Designing a minibinder against a SUF system NifU family protein

The target is a SUF system NifU family Fe-S cluster assembly protein from Alkaliphilus, possibly a single domain of it, with this sequence: MDLNQLYSQVILEHYENSTHRREMEGDHICERGYSPLCGDDITLQVKFNKNIIEDVAFKGKGCAISQASTSMLIDLIKGKNVEEVLKLIDEFLKMIKKEDGDYEILEDAQILQGVSDFPARIKCAVLAWHTLKNIIVKQYEMSK

The starting design is a minibinder of 64 residues: MISRRMRRYIKRRAKELAKLFGGEEMARELAEFVRSFEAEGIDDEAEFDRRLDRFAKDFDRRQA

Predicted complex (target, then binder):
Amino acid sequence: MDLNQLYSQVILEHYENSTHRREMEGDHICERGYSPLCGDDITLQVKFNKNIIEDVAFKGKGCAISQASTSMLIDLIKGKNVEEVLKLIDEFLKMIKKEDGDYEILEDAQILQGVSDFPARIKCAVLAWHTLKNIIVKQYEMSK
Amino acid sequence: MISRRMRRYIKRRAKELAKLFGGEEMARELAEFVRSFEAEGIDDEAEFDRRLDRFAKDFDRRQA
């Protein structure tokens, strides 16, 4: 595995031009994901409609890996129900661990398979996925 | 002596890695790596790619 397998125009496009990098208006749930390794400091903004993730946006700073991973996640899960989203999060984490799975359902995010060869970068790649999982768990607890 | 085309290639690839990893430490070490490679006068993109990959993996390993 070499650096070229991680590099792609898709990652750079998400990093530079994500339409999801914005301030969300109205009521939403906010959660900060932070990693000191490369200075990743990503805040997810999530609007739920019952068990559907209606809208997601992000703000903050980080390396291209963390920013692109966040953008890819939002493309993948926006408009889906939380049960489906949790399955997609689990599938992504399996891919990063090099476990067998159906990576095609991850759409653009499957490009991040190459990060498995850069163990310290794994923390950057998974940051937003863990942050969203925390938001979903928090929302479930609040709805009780 | 390296060509203008090779210098442009090195600059582009280094910028890409700097974006991918981020951080001041990567930027500093990458600049030194590039300077060292250029001093050898190698005009071979594949060799630069191989050494850049090794540099990135070594940098990552120290942080792991």

The site combines the target's N-terminal stretch, including Leu3 and Tyr7, with its Ala64 and Ile65 and the segment from Asp117 to Arg121. The binder meets it with its first and third helices. On the first, Leu17 rests against target Leu3, Leu20 against Tyr7 and Ile65, and Phe21 against Phe118 and Arg121. On the third, Leu52 and Asp53 face the target's N-terminus, while Asp60 and Gln63 engage its Arg121. All structures and effects described here are computed, and none has been checked in the laboratory. Substitutions always refer to the binder.

Round 1 combines Lys19Gln with Ala56Val and ranks far worse than the starting design. Lys19, on the first helix, lies against target Tyr15, forms a salt bridge with the target's Glu16 and shares a backbone hydrogen bond with its Ala64. Ala56, on the third, only grazes target Leu3 and Phe118. Glutamine gives up the charge and valine adds a branch that helices accommodate less readily, but the variant has no reliable binding pose, and either change could be responsible.

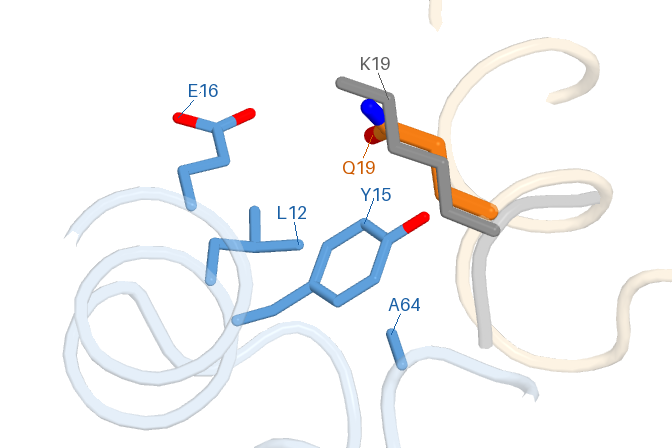
Lys19Gln near target Leu12, Tyr15, Glu16 and Ala64, with the old side chain in gray, the new one in orange and target residues in blue. Throughout, dashed lines are the polar contacts of just the one model drawn; only those that persist from model to model count as bonds in the text.

In round 2, Asp60Tyr and Gln63Tyr together are predicted to be strongly deleterious. Asp60 sits against target Phe118, Pro119 and Ala120, hydrogen bonds to the backbone of Ala120 and Arg121, and pairs with the charge of Arg121. Gln63 touches target Leu37 and also hydrogen bonds to Arg121. With the tyrosines, the complex cannot be modelled with confidence, plausibly because bulky neutral rings cannot reproduce this compact polar network.

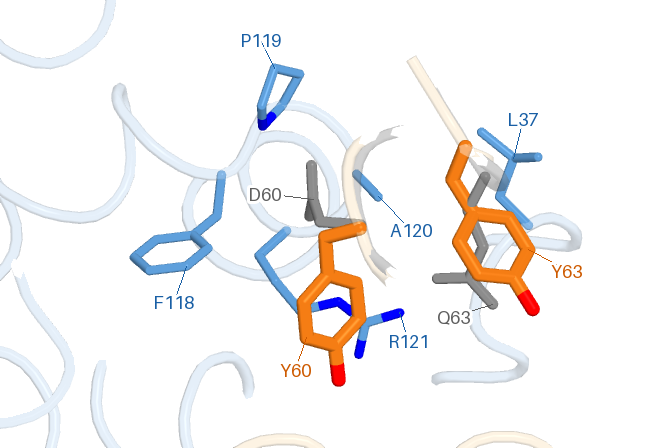
Asp60Tyr and Gln63Tyr beside target Leu37, Phe118, Pro119, Ala120 and Arg121.

Round 3 pairs Lys19Leu with Lys57His, and the result ranks better. Leu19 gives up the salt bridge but keeps the contact with target Tyr15 and the backbone bond to Ala64. On the third helix, His57 trades lysine's hydrogen bond to the backbone of target Met1 for one to Asp117, packing against that residue as well as Phe118. The salt bridge is evidently dispensable here, and leucine may suit the aromatic face of Tyr15, though the gain belongs to the pair. Both substitutions carry forward.

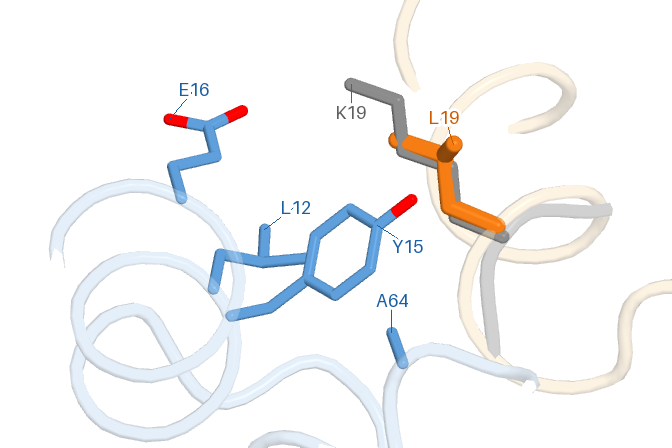
Lys19Leu with target Leu12, Tyr15, Glu16 and Ala64.

Glu16Gln and Leu20Gly, in round 4, rank far below the best design so far. The binder's Glu16 only brushes target Tyr7, whereas Leu20 packs against both Tyr7 and Ile65. No dependable pose emerges for the variant. Glycine is the likelier cause, since it removes a hydrophobic side chain and tends to loosen a helix, but it is not tested alone.

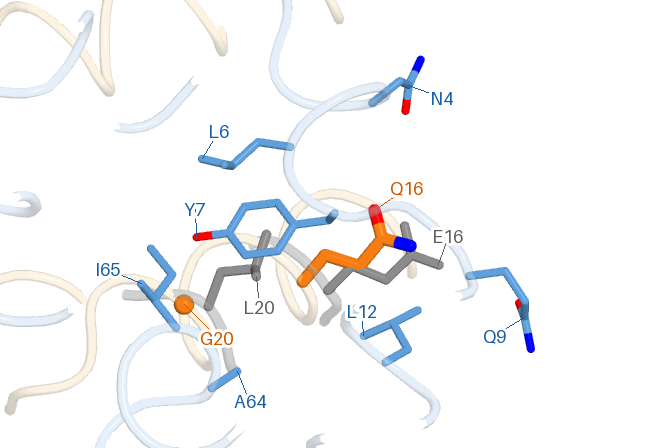
Leu20Gly and Glu16Gln among target Asn4, Leu6, Tyr7, Gln9, Leu12, Ala64 and Ile65.

Round 5 brings Arg13Tyr and Phe59Leu, a combination predicted to be highly deleterious. In the current model, Arg13 on the first helix makes only glancing contact with target Leu3, as Phe59 on the third does with Arg121. The variant's placement is nonetheless uncertain, and such slight contacts do not explain why.

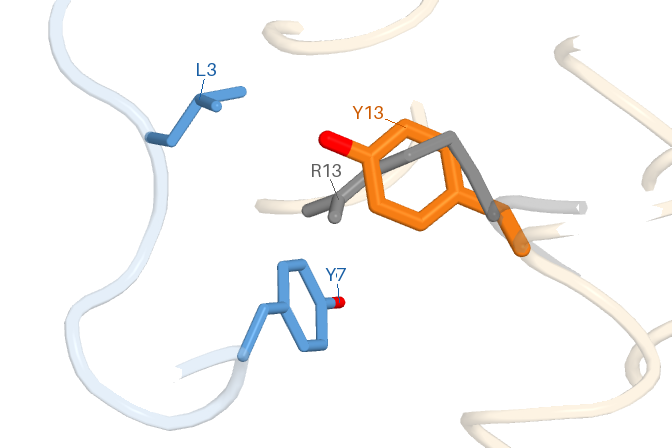
Arg13Tyr, laid onto the earlier design's pose, with target Leu3 and Tyr7.

Round 6 tests Leu17Trp alone, and it ranks worse. Leu17 has no consistent target contact in the best design so far, while tryptophan reaches target Leu3, Leu6 and Tyr7, and binder Asp53 gains contact with Leu3. Touching more of the target does not necessarily improve a design. The large ring may fit awkwardly here, although the contacts themselves show no cause.

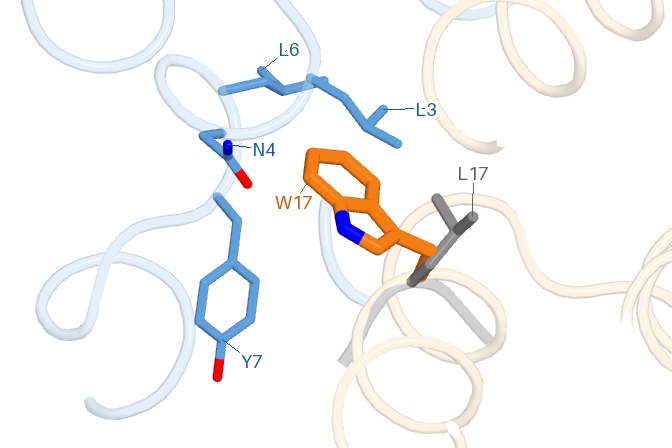
Leu17Trp next to target Leu3, Asn4, Leu6 and Tyr7.

With Phe21Ala, round 7 ranks much worse. Phe21 packs against target Phe118 and Arg121, an aromatic ring and a long cationic side chain that are both natural partners for a phenyl group. Alanine's methyl cannot fill that space, and the binder no longer has a convincing pose. Because this is the only change, it suggests that Phe21 anchors the interface.

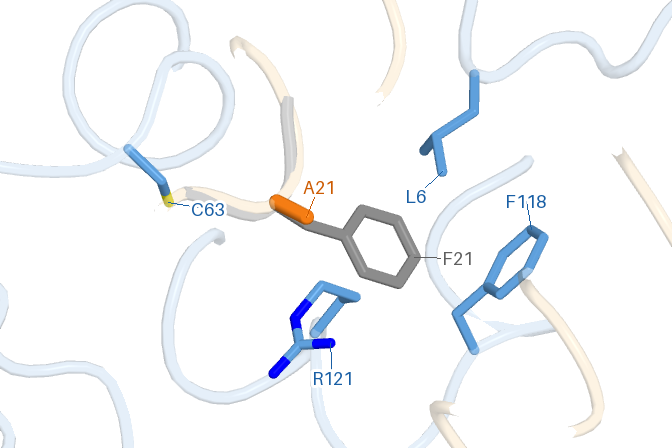
Phe21Ala, laid onto the earlier design's pose, with target Leu6, Cys63, Phe118 and Arg121.

Leu20Trp, the substitution in round 8, is predicted to be deleterious. Tryptophan retains leucine's contacts with target Tyr7 and Ile65 and extends to Leu6 and Ile11. The chemistry is still hydrophobic, so the drawback may be shape, with a broad, rigid ring fitting less comfortably than leucine.

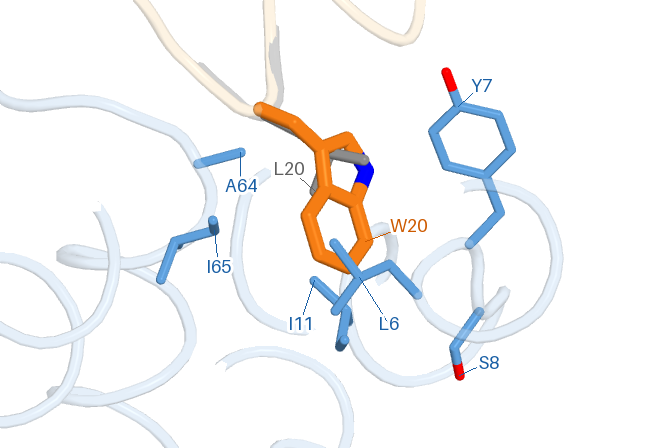
Leu20Trp amid target Leu6, Tyr7, Ser8, Ile11, Ala64 and Ile65.

Round 9 makes Leu20Phe and Phe21Tyr together and ranks far worse. The original residues cover target Tyr7 and Ile65 on one side and Phe118 and Arg121 on the other. Enlarging both leaves no trustworthy pose, and this round cannot separate the added ring at position 20 from the added hydroxyl at 21.

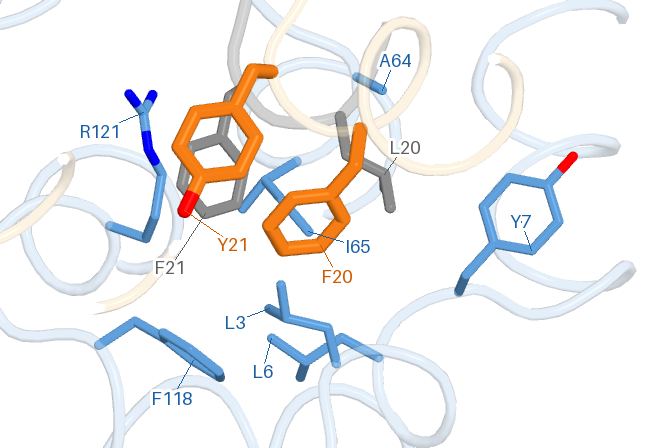
Leu20Phe and Phe21Tyr with target Leu3, Leu6, Tyr7, Ala64, Ile65, Phe118 and Arg121.

In round 10, Phe21Gln with Gln63Phe is predicted to be severely deleterious. The first puts a polar amide where a ring meets target Phe118 and Arg121, and the second removes the group that hydrogen bonds to Arg121. The model cannot settle on a complex. Losing Phe21 could be enough, given round 7, so little can be concluded about position 63.

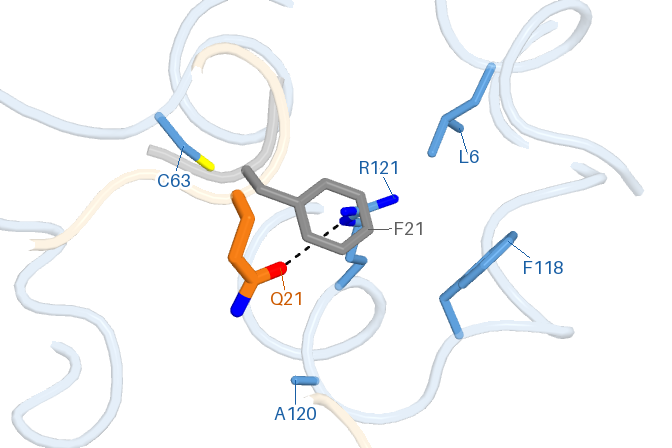
Phe21Gln near target Leu6, Cys63, Phe118, Ala120 and Arg121.

Round 11 introduces Glu16Trp, which is predicted to be beneficial. Where glutamate hardly reaches target Tyr7, tryptophan lies along Leu6, Tyr7, Ser8, Ile11 and Leu12 and hydrogen bonds to the backbone of Leu6. This largely nonpolar patch probably prefers a hydrophobic neighbor to a carboxylate. Elsewhere, binder Leu20 loses contact with Tyr7, and His57 loses its bond to Asp117. Binder Asp53 gains contact with target Met1 and a bond to the backbone of Asp2, at the price of approaching that residue's negative charge. Trp16 joins Leu19 and His57 in the best design so far.

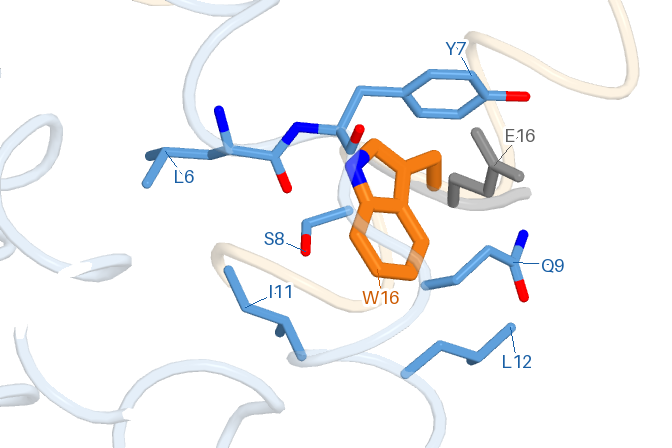
Glu16Trp alongside target Leu6, Tyr7, Ser8, Gln9, Ile11 and Leu12.

Leu20Phe and Leu52Trp make up round 12, which ranks much worse. Phe20 touches target Leu6 and Ile65, just as leucine now does, while Trp52 adds Tyr7 to its contact with Leu3. Around them, binder Trp16 loses its hydrogen bond, Leu17 leaves target Leu3 and Arg50 leaves Met1. New contacts also form, including a backbone hydrogen bond between Phe21 and target Arg121. The reshuffling suggests that the added bulk disturbs the fit, though neither substitution can be singled out.

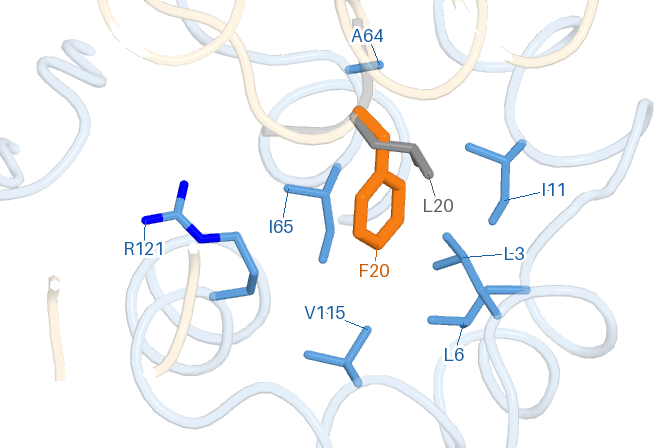
Leu20Phe with target Leu3, Leu6, Ile11, Ala64, Ile65, Val115 and Arg121.

Round 13 tries Phe21Tyr by itself, and it ranks far worse. Adding only a hydroxyl to the ring that meets target Phe118 and Arg121 leaves the pose unresolved. The space may be too tight for it, or may offer it no hydrogen-bonding partner. This change could also account for the outcome of round 9.

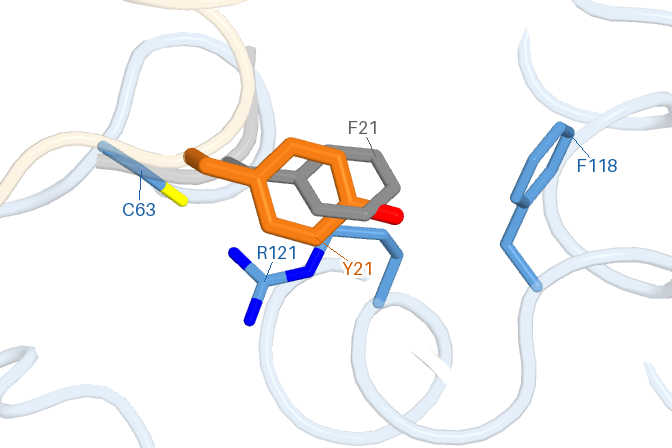
Phe21Tyr beside target Cys63, Phe118 and Arg121.

The substitutions of round 14, Leu52Lys and Gln63His, are predicted to be strongly deleterious. Lys52 abandons target Leu3 to lie against Tyr7 and hydrogen bond to it. His63 merely grazes target Ala120, losing glutamine's contact with Leu37 and its bond to Arg121. Binder Leu17 also parts from Leu3, and Arg50 and Asp53 from Met1, although Phe21 gains a backbone bond with Arg121. The new hydrogen bonds apparently cannot offset losses at both ends of the third helix's contact surface.

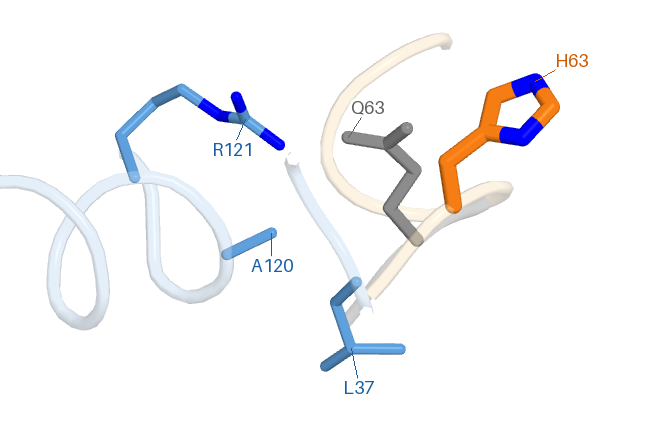
Gln63His near target Leu37, Ala120 and Arg121.

Round 15 combines Arg13Lys with Trp16Val and ranks better. Lys13 keeps arginine's packing against target Tyr7 and exchanges a hydrogen bond to Asn4 for a backbone bond with Tyr7. Val16 gives up tryptophan's broad coverage and its bond to Leu6, touching only Tyr7. Meanwhile, binder Leu17 gains a backbone bond with Tyr7, and Leu20 regains contact with it. The smaller side chains may let that tyrosine nestle against the first helix, with position 16 staying hydrophobic. The two share the credit, and both are kept.

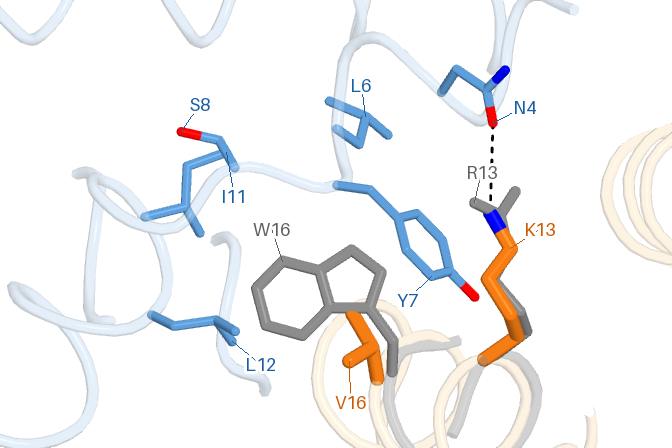
Trp16Val and Arg13Lys among target Asn4, Leu6, Tyr7, Ser8, Ile11 and Leu12.

In round 16, Leu17Tyr with Ala56Phe falls far lower in the ranking. Tyr17 packs against target Leu3, Leu6 and Tyr7 and hydrogen bonds to the backbone of Leu3, but lacks leucine's backbone bond with Tyr7. Phe56 touches Leu3 as alanine does, and binder Phe21 now reaches it too. Lys13 loses its bond with Tyr7 and Leu20 its contact there, while Asp53 escapes the like charge of target Asp2. Crowding rings around Leu3 seems to disrupt the arrangement at Tyr7.

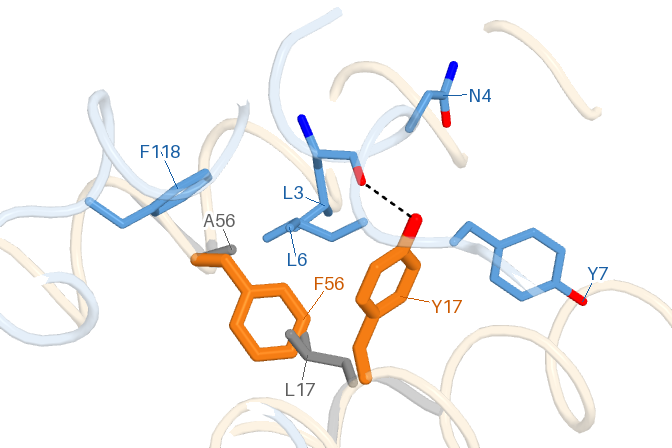
Leu17Tyr and Ala56Phe with target Leu3, Asn4, Leu6, Tyr7 and Phe118.

Round 17 pairs Leu17Arg with Phe21Met and is predicted to be highly deleterious. Arginine brings a charge to the position facing target Leu3, and methionine replaces the flat ring against Phe118 and Arg121 with a flexible chain. No credible pose results. Either could be at fault, though the outcome matches every other replacement of Phe21.

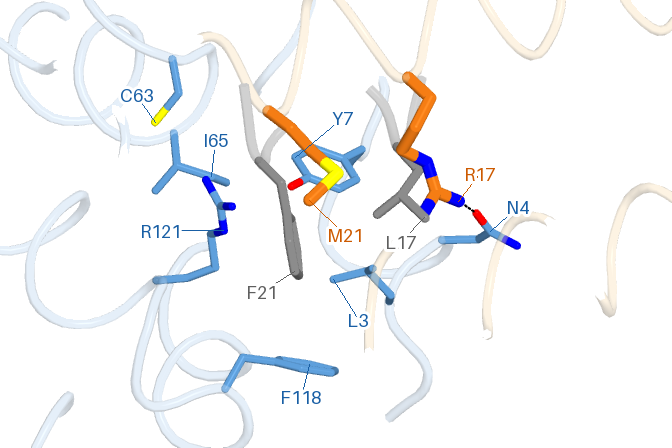
Phe21Met and Leu17Arg with target Leu3, Asn4, Tyr7, Cys63, Ile65, Phe118 and Arg121.

The best design overall comes from round 15. It carries Arg13Lys, Glu16Val, Lys19Leu and Lys57His, ranks far better than the start and has a confidently predicted interface. Its sequence is: MISRRMRRYIKRKAKVLALLFGGEEMARELAEFVRSFEAEGIDDEAEFDRRLDRFAHDFDRRQA

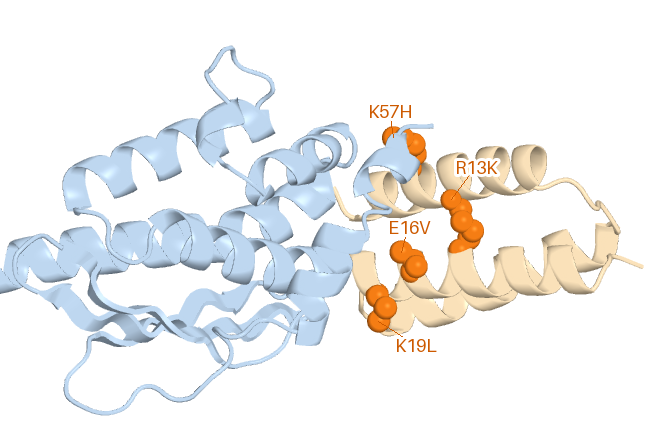
The final complex, with the target in pale blue, the binder in pale orange and side chains that differ from the start as orange spheres.

For this target, the predictions favor a first helix that presents modestly sized hydrophobic side chains and one particular ring. That ring is Phe21, against target Phe118 and Arg121, where both alanine and tyrosine are strongly disfavored. Leucines at 17 and 20 cover target Leu3, Leu6, Tyr7 and Ile65, and tryptophan at either ranks worse. Position 16 does better with a hydrophobic residue than with glutamate, and best as valine with Lys13 beside target Tyr7. Leu19 against target Tyr15 is favored together with His57, which finally sits against target Asp2, Asp117 and Phe118.

On the third helix, the predictions support keeping Leu52 and a small Ala56 against target Leu3, Asp53 bonded to the N-terminal backbone, and Asp60 and Gln63 as polar partners for Arg121, although changes on this helix were tested only in pairs and Asp53 was never varied. They argue against replacing Phe21, breaking the polar network at Arg121, or crowding target Leu3 and Tyr7 with large rings at positions 17, 20, 52 and 56, even when those rings add contacts.